Researcher: The target is the ribonuclease P protein component from Bacteria candidate phyla: MLAKENRLKKKNDFARVMASGGMAGGPWLVLRFVKNQLEVSRAGFVCSKKTAKRAVDRNRIKRQLRESMRRVWLEMATGYDLVLIVRTPLMGQPFDEIQAALEKLLKKARLLKNNN

The starting antibody Fv, numbered sequentially along each chain, is: VH: EVQLQESGPSLVKPSQTLSLTCSVTGDSITRAGWSWIRKFPGNKLEYMGYILKRRPPEYHPSLKSRISITRDTSKNQYYLQLNSVTTEDTATYYCARMGDMYWGQGTSVTVSS VL: DIVLTQSPATLSVTPGDSVSLSCRASQSIGLELHWYQQKSHESPRLLIKYASESLSGIPSRFSGSGSGTDFTLSINSVETEDFGMYFCQQTLSDPYTFGGGTKLEIK

Backbone model:
């Protein structure tokens, strides 16, 4: 799980990222991101009822994404607020594929410290 | 409870180096970003630059060749050094904590021969 | 650099008037715009952050609106203590920049 200081929690912070941020998209996930004025990056996760009707399924995919983000956290650029938006094809995929999809988007958005 | 106080000379001669200190109480300078901002005669504000713990300092492009922002965590202070000043550097200089933007009181600096 | 253009440069009003101050960005900055007040012999004070977010201790007569390139600070029923300079600032990209300011003065 991500540390508390690395979690984006406030409704206004989500709205700000959605209005101000850059975007990297894929078939499974959309990533929005914007600079913050903090020493740390923060990440939030969105899975709508339209994407997954059952709360247990929404909570499961969010847990998988939080774990995927935790595993890459030390390789990420600092000072960004991020929102990851789940798309329907991500539901039910194996964890390794979820991890790979996340890493691909972070590279595409140039949010890895060694992004080449 | 955080307080920021600028200190340094009020008069500097052209071509010399302007050096200012921001003393911070009520917070650790390692927990935030810290900036220098100046206001010219005529009420124009310029964000001169800032320093974060884990990243190189960021400076305004017009100042990049002659500005340095540094810190001393043991004194809980950070510093502005501006080399080769001219009369156009006459301004009120402020230090500020980034994020919630607590400003110091400002210190007036005149560059004159 | 993102240029912020404030208008008008000076706004002369009678206490009790309602006013709007404009800030226009040279490119879209989303919601990454902040408003400051500076009275004579004081440090700037943050009034509104992120275009429209109010702050504790700021009178409710101050409000902000806009997104992208066009932003407005509104003061509903100006009071005598409101006279002074008003600045907008963007924090989307480095260098962070300020507008040229609007002076609010008594008519």
């Amino acid at each position: 799980m991500l540390a508390k200081e690395n979690r984006l929690k406030k409704k206004n912070d989500f709205a700000r990222v959605m209005a101000s941020g850059g975007m990297a998209g894929g078939p499974w996930l959309v990533l929005r991101f914007v600079k913050n004025q903090l020493e740390v990056s923060r990440a939030g996760f969105v899975c709508s009822k339209k994407t997954a009707k059952r709360a247990v399924d929404r909570n499961r995919i969010k847990r998988q994404l939080r774990e995927s983000m935790r595993r890459v956290w030390l390789e990420m650029a600092t000072g960004y607020d991020l929102v990851l938006i789940v798309r329907t094809p991500l539901m039910g995929q194996p964890f390794d594929e979820i991890q790979a999809a996340l890493e691909k988007l972070l590279k595409k958005a140039r949010l890895l410290k060694n992004n080449n | 409870e955080v307080q920021l106080q600028e200190s340094g000379p009020s008069l500097v001669k052209p071509s010399q180096t302007l050096s200012l200190t921001c003393s911070v109480t009520g917070d650790s300078i390692t927990r935030a970003g810290w900036s220098w901002i100046r206001k010219f005669p005529g009420n124009k504000l310029e964000y001169m630059g800032y320093i974060l713990k884990r990243r190189p300092p960021e400076y305004h492009p017009s100042l990049k060749s002659r500005i340095s922002i540094t810190r001393d965590t043991s004194k809980n202070q950070y510093y502005l050094q501006l080399n080769s000043v001219t009369t156009e550097d006459t301004a009120t200089y402020y230090c500020a904590r980034m994020g919630d933007m607590y400003w110091g009181q400002g210190t007036s600096v005149t560059v004159s021969s | 650099d993102i240029v912020l253009t404030q208008s008008p440069a000076t706004l002369s009003v009678t206490p009790g008037d309602s006013v709007s101050l404009s800030c226009r960005a040279s490119q879209s900055i989303g919601l990454e715009l902040h408003w400051y007040q500076q009275k004579s012999h004081e440090s700037p004070r943050l009034l509104i952050k992120y275009a429209s977010e109010s702050l504790s201790g700021i009178p409710s007569r101050f409000s902000g609106s806009g997104s992208g390139t066009d932003f407005t600070l509104s003061i509903n029923s100006v009071e005598t203590e409101d006279f002074g300079m008003y600045f907008c600032q963007q924090t989307l990209s480095d260098p962070y920049t300020f507008g040229g300011g609007t002076k609010l003065e008594i008519k």

Modeller: All structures and binding outcomes here are computed predictions, not measurements.

Researcher: In the light chain, Gly30 grazes target Ala19 and Ser20. Leu31 rests against target Arg16 and Ala19, its backbone hydrogen-bonding to Ser20, and Thr91 lies against target Gln37. Would Gly30Lys + Leu31Met + Thr91Lys be a gain or a loss?

Modeller: A large predicted loss. No reliable bound structure emerges, and no single replacement can be blamed. The starting design remains the template, meaning the best so far.

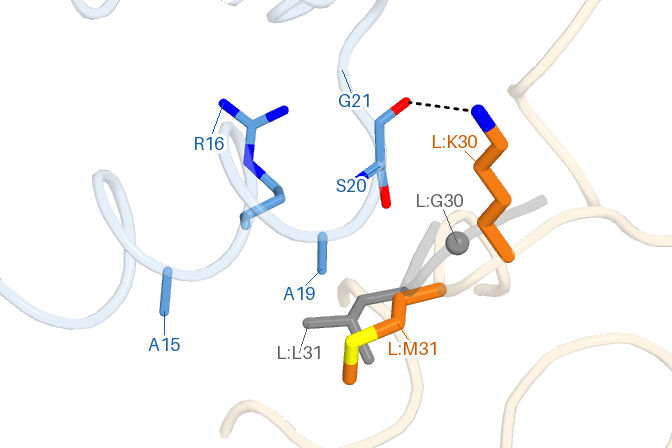
Light Leu31Met and Gly30Lys near target Arg16, Ala19 and Ser20, with old side chains gray, new ones orange and target residues blue. In every panel, a dashed line is a polar contact in that particular model; the description keeps to bonds found in a majority of the models.

Researcher: Light Tyr50 leans on target Arg16, and light Asp94 forms a salt bridge with target Lys35. Does Tyr50Arg + Asp94Glu make a weaker binder?

Modeller: Yes, far weaker in the prediction, with no dependable placement. Arginine may repel Arg16, or the longer glutamate may misalign the bridge.

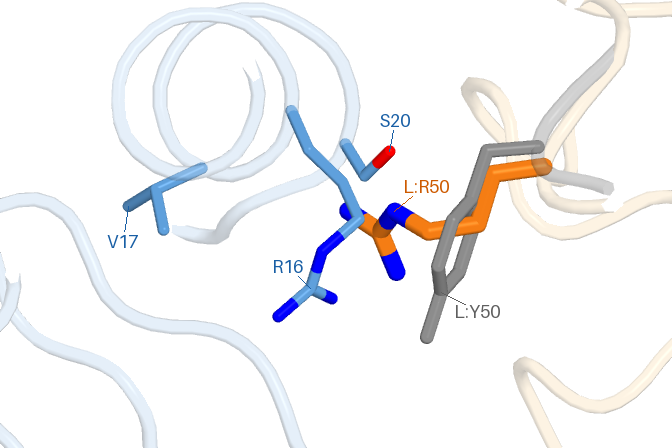
Light Tyr50Arg, overlaid on the template's pose, beside target Arg16, Val17 and Ser20.

Researcher: Heavy Gly33, light Ile29 and light His34 just brush target Glu39, Ser20 and Gln37, respectively. Does binding survive heavy Gly33Ala + light Ile29Tyr + light His34Met intact?

Modeller: No, it is expected to weaken sharply, and the complex becomes uncertain. Such faint original contacts don't explain why.

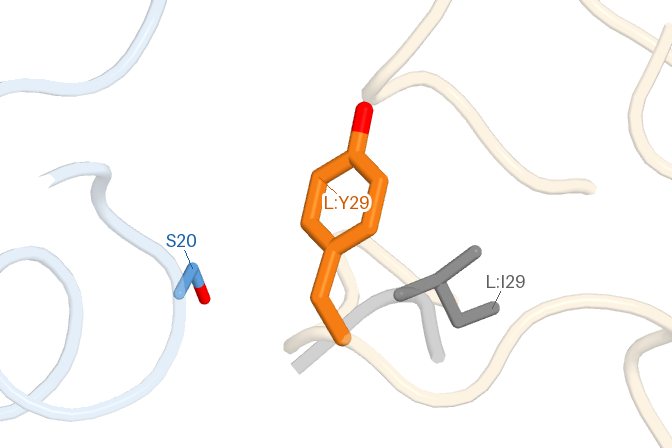
Light Ile29Tyr, overlaid on the template's pose, near target Ser20.

Researcher: Heavy Leu52 lies against target Glu39, which heavy Lys53 hydrogen-bonds through its backbone. Heavy Met98 contacts target Gln37. Is binding impaired by Leu52Arg + Lys53Tyr + Met98His?

Modeller: No, predicted binding is roughly preserved, and the template stays. Arg52 keeps the Glu39 contact, while heavy His98, Gly33 and Arg55 gain hydrogen bonds to target Gln37, Glu39 and Thr78, respectively. However, Tyr53 loses the backbone bond and light Thr91 its Gln37 packing, so the changes may cancel.

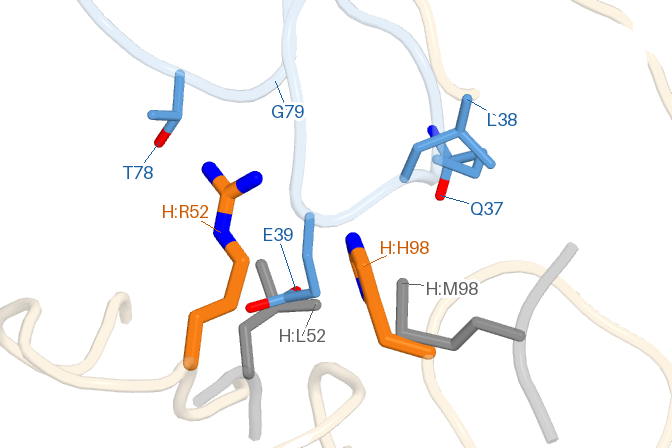
Heavy Leu52Arg and Met98His with target Gln37, Glu39 and Thr78.

Researcher: Summarise the consequence of light Thr91Gln alone, where threonine sits against target Gln37.

Modeller: Reduced binding in the model, although Gln91 keeps the packing and adds a hydrogen bond to Gln37. The contacts don't account for this; perhaps longer side chains fit poorly here.

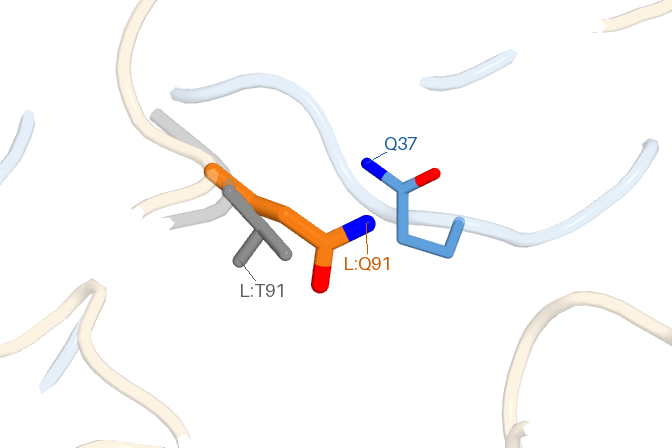
Light Thr91Gln beside target Gln37.

Researcher: Light Tyr96 only skims target Gln37. Would Tyr96Ile be a gain or a loss?

Modeller: Neither, by prediction. Isoleucine skims Gln37 too, suggesting the ring is dispensable in this template, which stays unchanged.

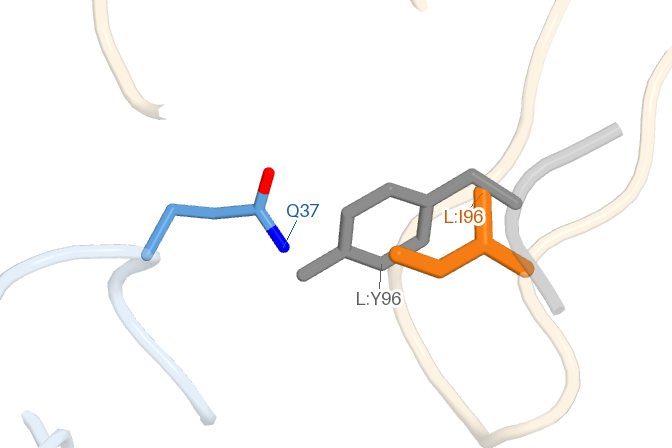
Light Tyr96Ile near target Gln37.

Researcher: Light Leu92 has glancing contact with target Ser20, Val34 and Lys35. Does Leu92Gln weaken the binder?

Modeller: Yes, the mutant is predicted to be weaker. Gln92 hydrogen-bonds to the Ser20 backbone, but light Thr91 loses its packing against target Gln37. The new bond may not repay that loss and the cost of stripping water from an amide.

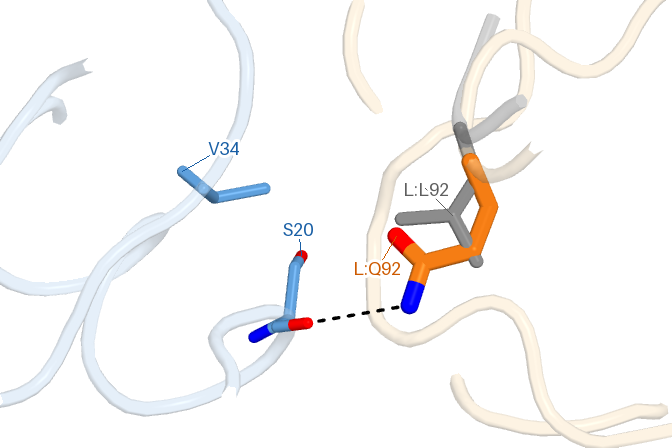
Light Leu92Gln with target Ser20 and Val34.

Researcher: Light Gly30 and Leu31 face the target helix carrying Arg16, Ala19 and Ser20. Does binding survive Gly30Val + Leu31Gln intact?

Modeller: No, computed binding falls steeply, leaving no trustworthy arrangement. Valine may crowd the helix, or polar glutamine may be a poor substitute for leucine's hydrophobic surface.

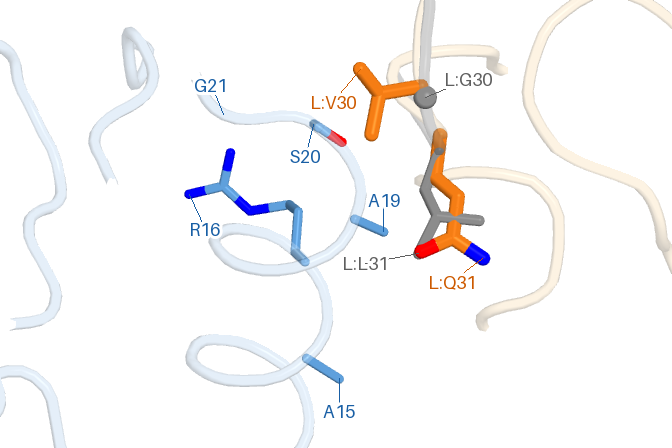
Light Leu31Gln and Gly30Val, overlaid on the template's pose, near target Arg16, Ala19 and Ser20.

Researcher: Heavy Lys53 hydrogen-bonds to target Glu39 only through its backbone. Is binding impaired by Lys53Ser?

Modeller: Not at all; predicted binding is enhanced. Ser53 keeps that bond and adds one from its hydroxyl. A short donor probably meets the carboxylate more easily than long, flexible lysine does, despite lysine's attractive charge. This mutant becomes the template.

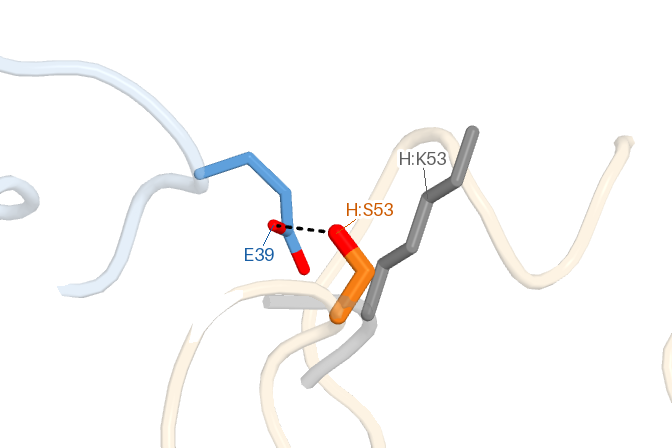
Heavy Lys53Ser beside target Glu39.

Researcher: In the heavy chain, Leu52 rests on target Glu39, Arg54 has no lasting contact, and Gly99 grazes target Gln37. Summarise the consequence of Leu52Thr + Arg54Lys + Gly99Asn.

Modeller: Enhanced binding in the model, so all three join the template. Asn99 settles against target Leu38, while Thr52 and Lys54 make only faint contacts. Heavy Arg55 now hydrogen-bonds to the Leu38 backbone and light Tyr96 to Gln37, though heavy Met98 loses its Gln37 packing. A closer fit around this target loop may explain the gain, but no replacement can be credited alone.

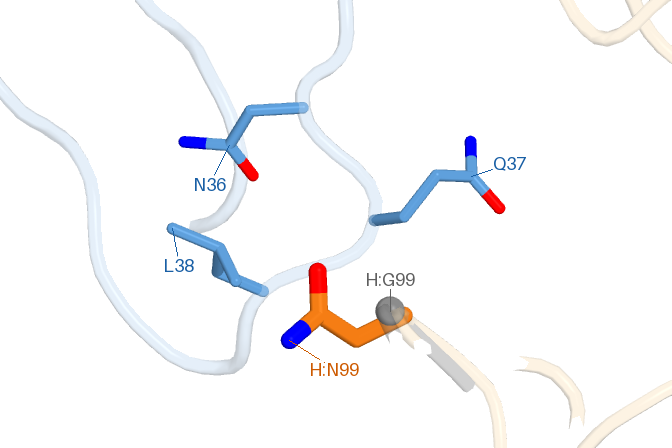
Heavy Gly99Asn with target Asn36, Gln37 and Leu38.

Researcher: Light Gly30 just reaches target Ala19 and Ser20. Would Gly30His alone be a gain or a loss?

Modeller: A large predicted loss, with no credible complex. There is probably little room beside the helix, or the antibody loop needs a backbone shape that glycine adopts most easily.

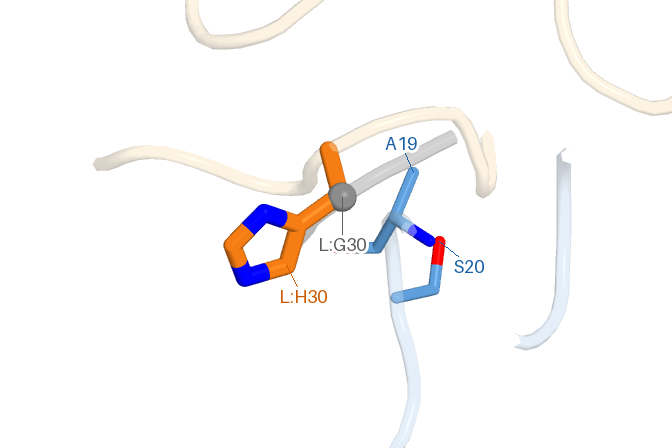
Light Gly30His near target Ala19 and Ser20.

Researcher: Heavy Tyr50 brushes target Lys35, light Gly30 borders the helix, and light Thr91 meets target Gln37. Does heavy Tyr50Thr + light Gly30Phe + light Thr91Arg make a weaker binder?

Modeller: Yes, much weaker as modelled, and its placement is unresolved. That fits the earlier losses from enlarging light positions 30 and 91, though this mutant cannot separate the causes.

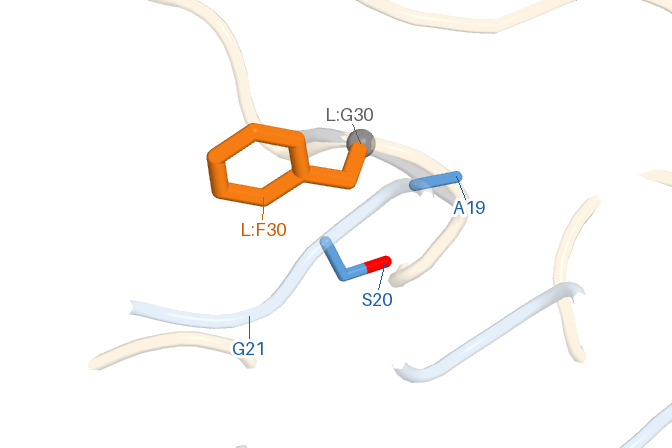
Light Gly30Phe, overlaid on the template's pose, beside target Ala19, Ser20 and Gly21.

Researcher: Heavy Arg31 skims target Glu39, heavy Asn99 rests against target Leu38, and light Glu53 sits near the similarly charged target Asp13. Does binding survive heavy Arg31Tyr + heavy Asn99Tyr + light Glu53Trp?

Modeller: No, it is predicted to weaken greatly, with no reliable structure to inspect. The aromatic bulk may cost more than removing the charge repulsion saves.

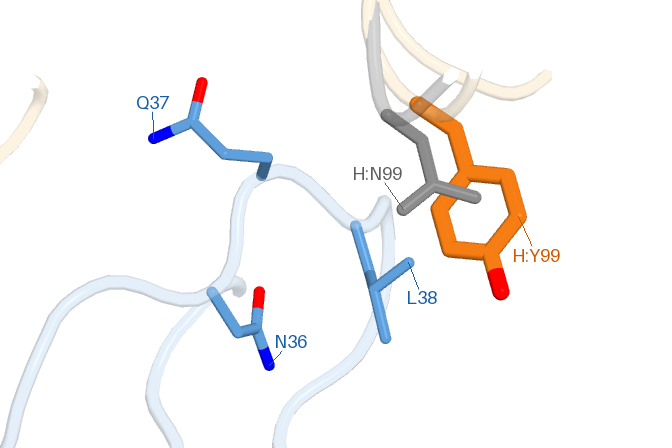
Heavy Asn99Tyr, overlaid on the template's pose, with target Asn36, Gln37 and Leu38.

Researcher: Heavy Tyr50 has only marginal contact with target Lys35. Is binding impaired by Tyr50Lys?

Modeller: No, computed binding is about the same, so the template stands. Lys50 makes no persistent contact, heavy Arg55 loses its bond to target Leu38, and light Thr91 its packing against target Gln37. The contacts don't show why this is tolerated.

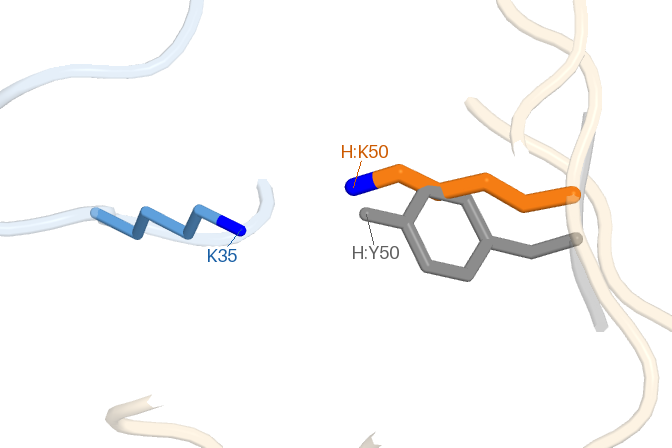
Heavy Tyr50Lys near target Lys35.

Researcher: Heavy Met101 has no stable target contact. Light Glu32 lies against target Arg16, Ser20 and Val34, with a salt bridge to Arg16 and a hydrogen bond to Ser20. Summarise the consequence of heavy Met101Gln + light Glu32Gln.

Modeller: Enhanced predicted binding, and both are kept. Gln32 gives up the salt bridge and Ser20 bond but hydrogen-bonds to Arg16 and the target Lys35 backbone, still resting against Ser20 and Val34. An amide both donates and accepts hydrogen bonds, which may suit this spot better than a carboxylate. Gln101 has no lasting contact but could contribute indirectly.

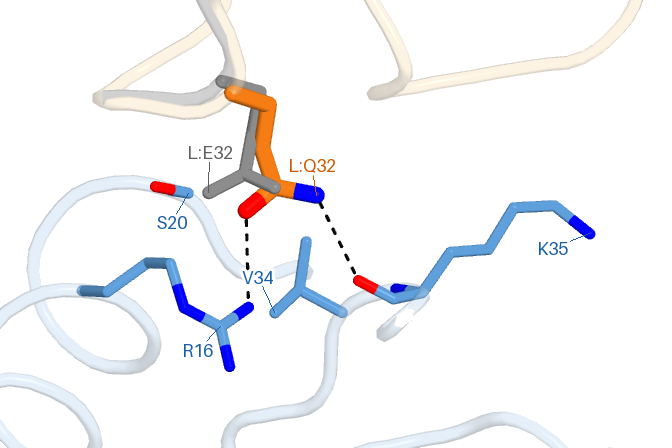
Light Glu32Gln with target Arg16, Ser20, Val34 and Lys35.

Researcher: Which design is best overall?

Modeller: That last mutant, predicted to bind far better than the start. It carries heavy Leu52Thr + Lys53Ser + Arg54Lys + Gly99Asn + Met101Gln and light Glu32Gln: VH: EVQLQESGPSLVKPSQTLSLTCSVTGDSITRAGWSWIRKFPGNKLEYMGYITSKRPPEYHPSLKSRISITRDTSKNQYYLQLNSVTTEDTATYYCARMNDQYWGQGTSVTVSS VL: DIVLTQSPATLSVTPGDSVSLSCRASQSIGLQLHWYQQKSHESPRLLIKYASESLSGIPSRFSGSGSGTDFTLSINSVETEDFGMYFCQQTLSDPYTFGGGTKLEIK

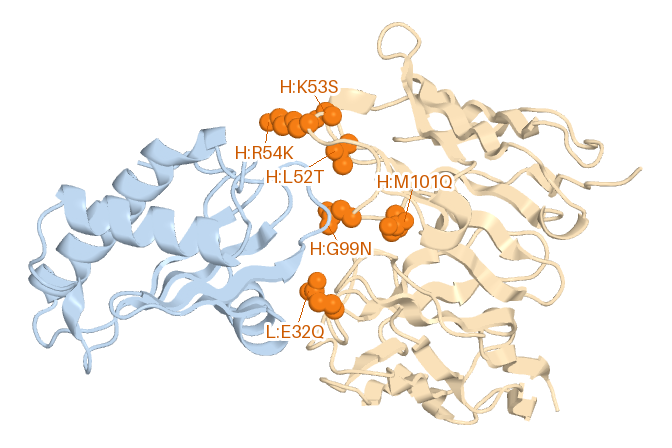
The whole final complex, with the target pale blue, the binder pale orange and side chains that differ from the start as orange spheres.

Researcher: What does this target want from a binder?

Modeller: Along the target loop from Gln37 to Glu39, the predictions favor compact polar side chains: heavy Ser53 bonding to Glu39, heavy Asn99 against Gln37 and Leu38, and light Thr91 against Gln37. Around them, heavy Arg55 bonds to target Leu38 and Thr78, light Tyr96 bonds to Gln37, and acidic light Asp94 pairs with target Lys35.

At the target helix, they favor a light chain with glycine at 30, hydrophobic Leu31 and aromatic Tyr50 against Arg16, and a neutral amide at 32. Support for those last three, and for heavy Asn99 and light Asp94, comes only from combined replacements.

They argue against enlarging light Gly30 or Thr91, against glutamine at light 92 and, less certainly, against positive charge facing target Arg16 or aromatic bulk at heavy 99. An added hydrogen bond seems to help only when the side chain also fits its surroundings.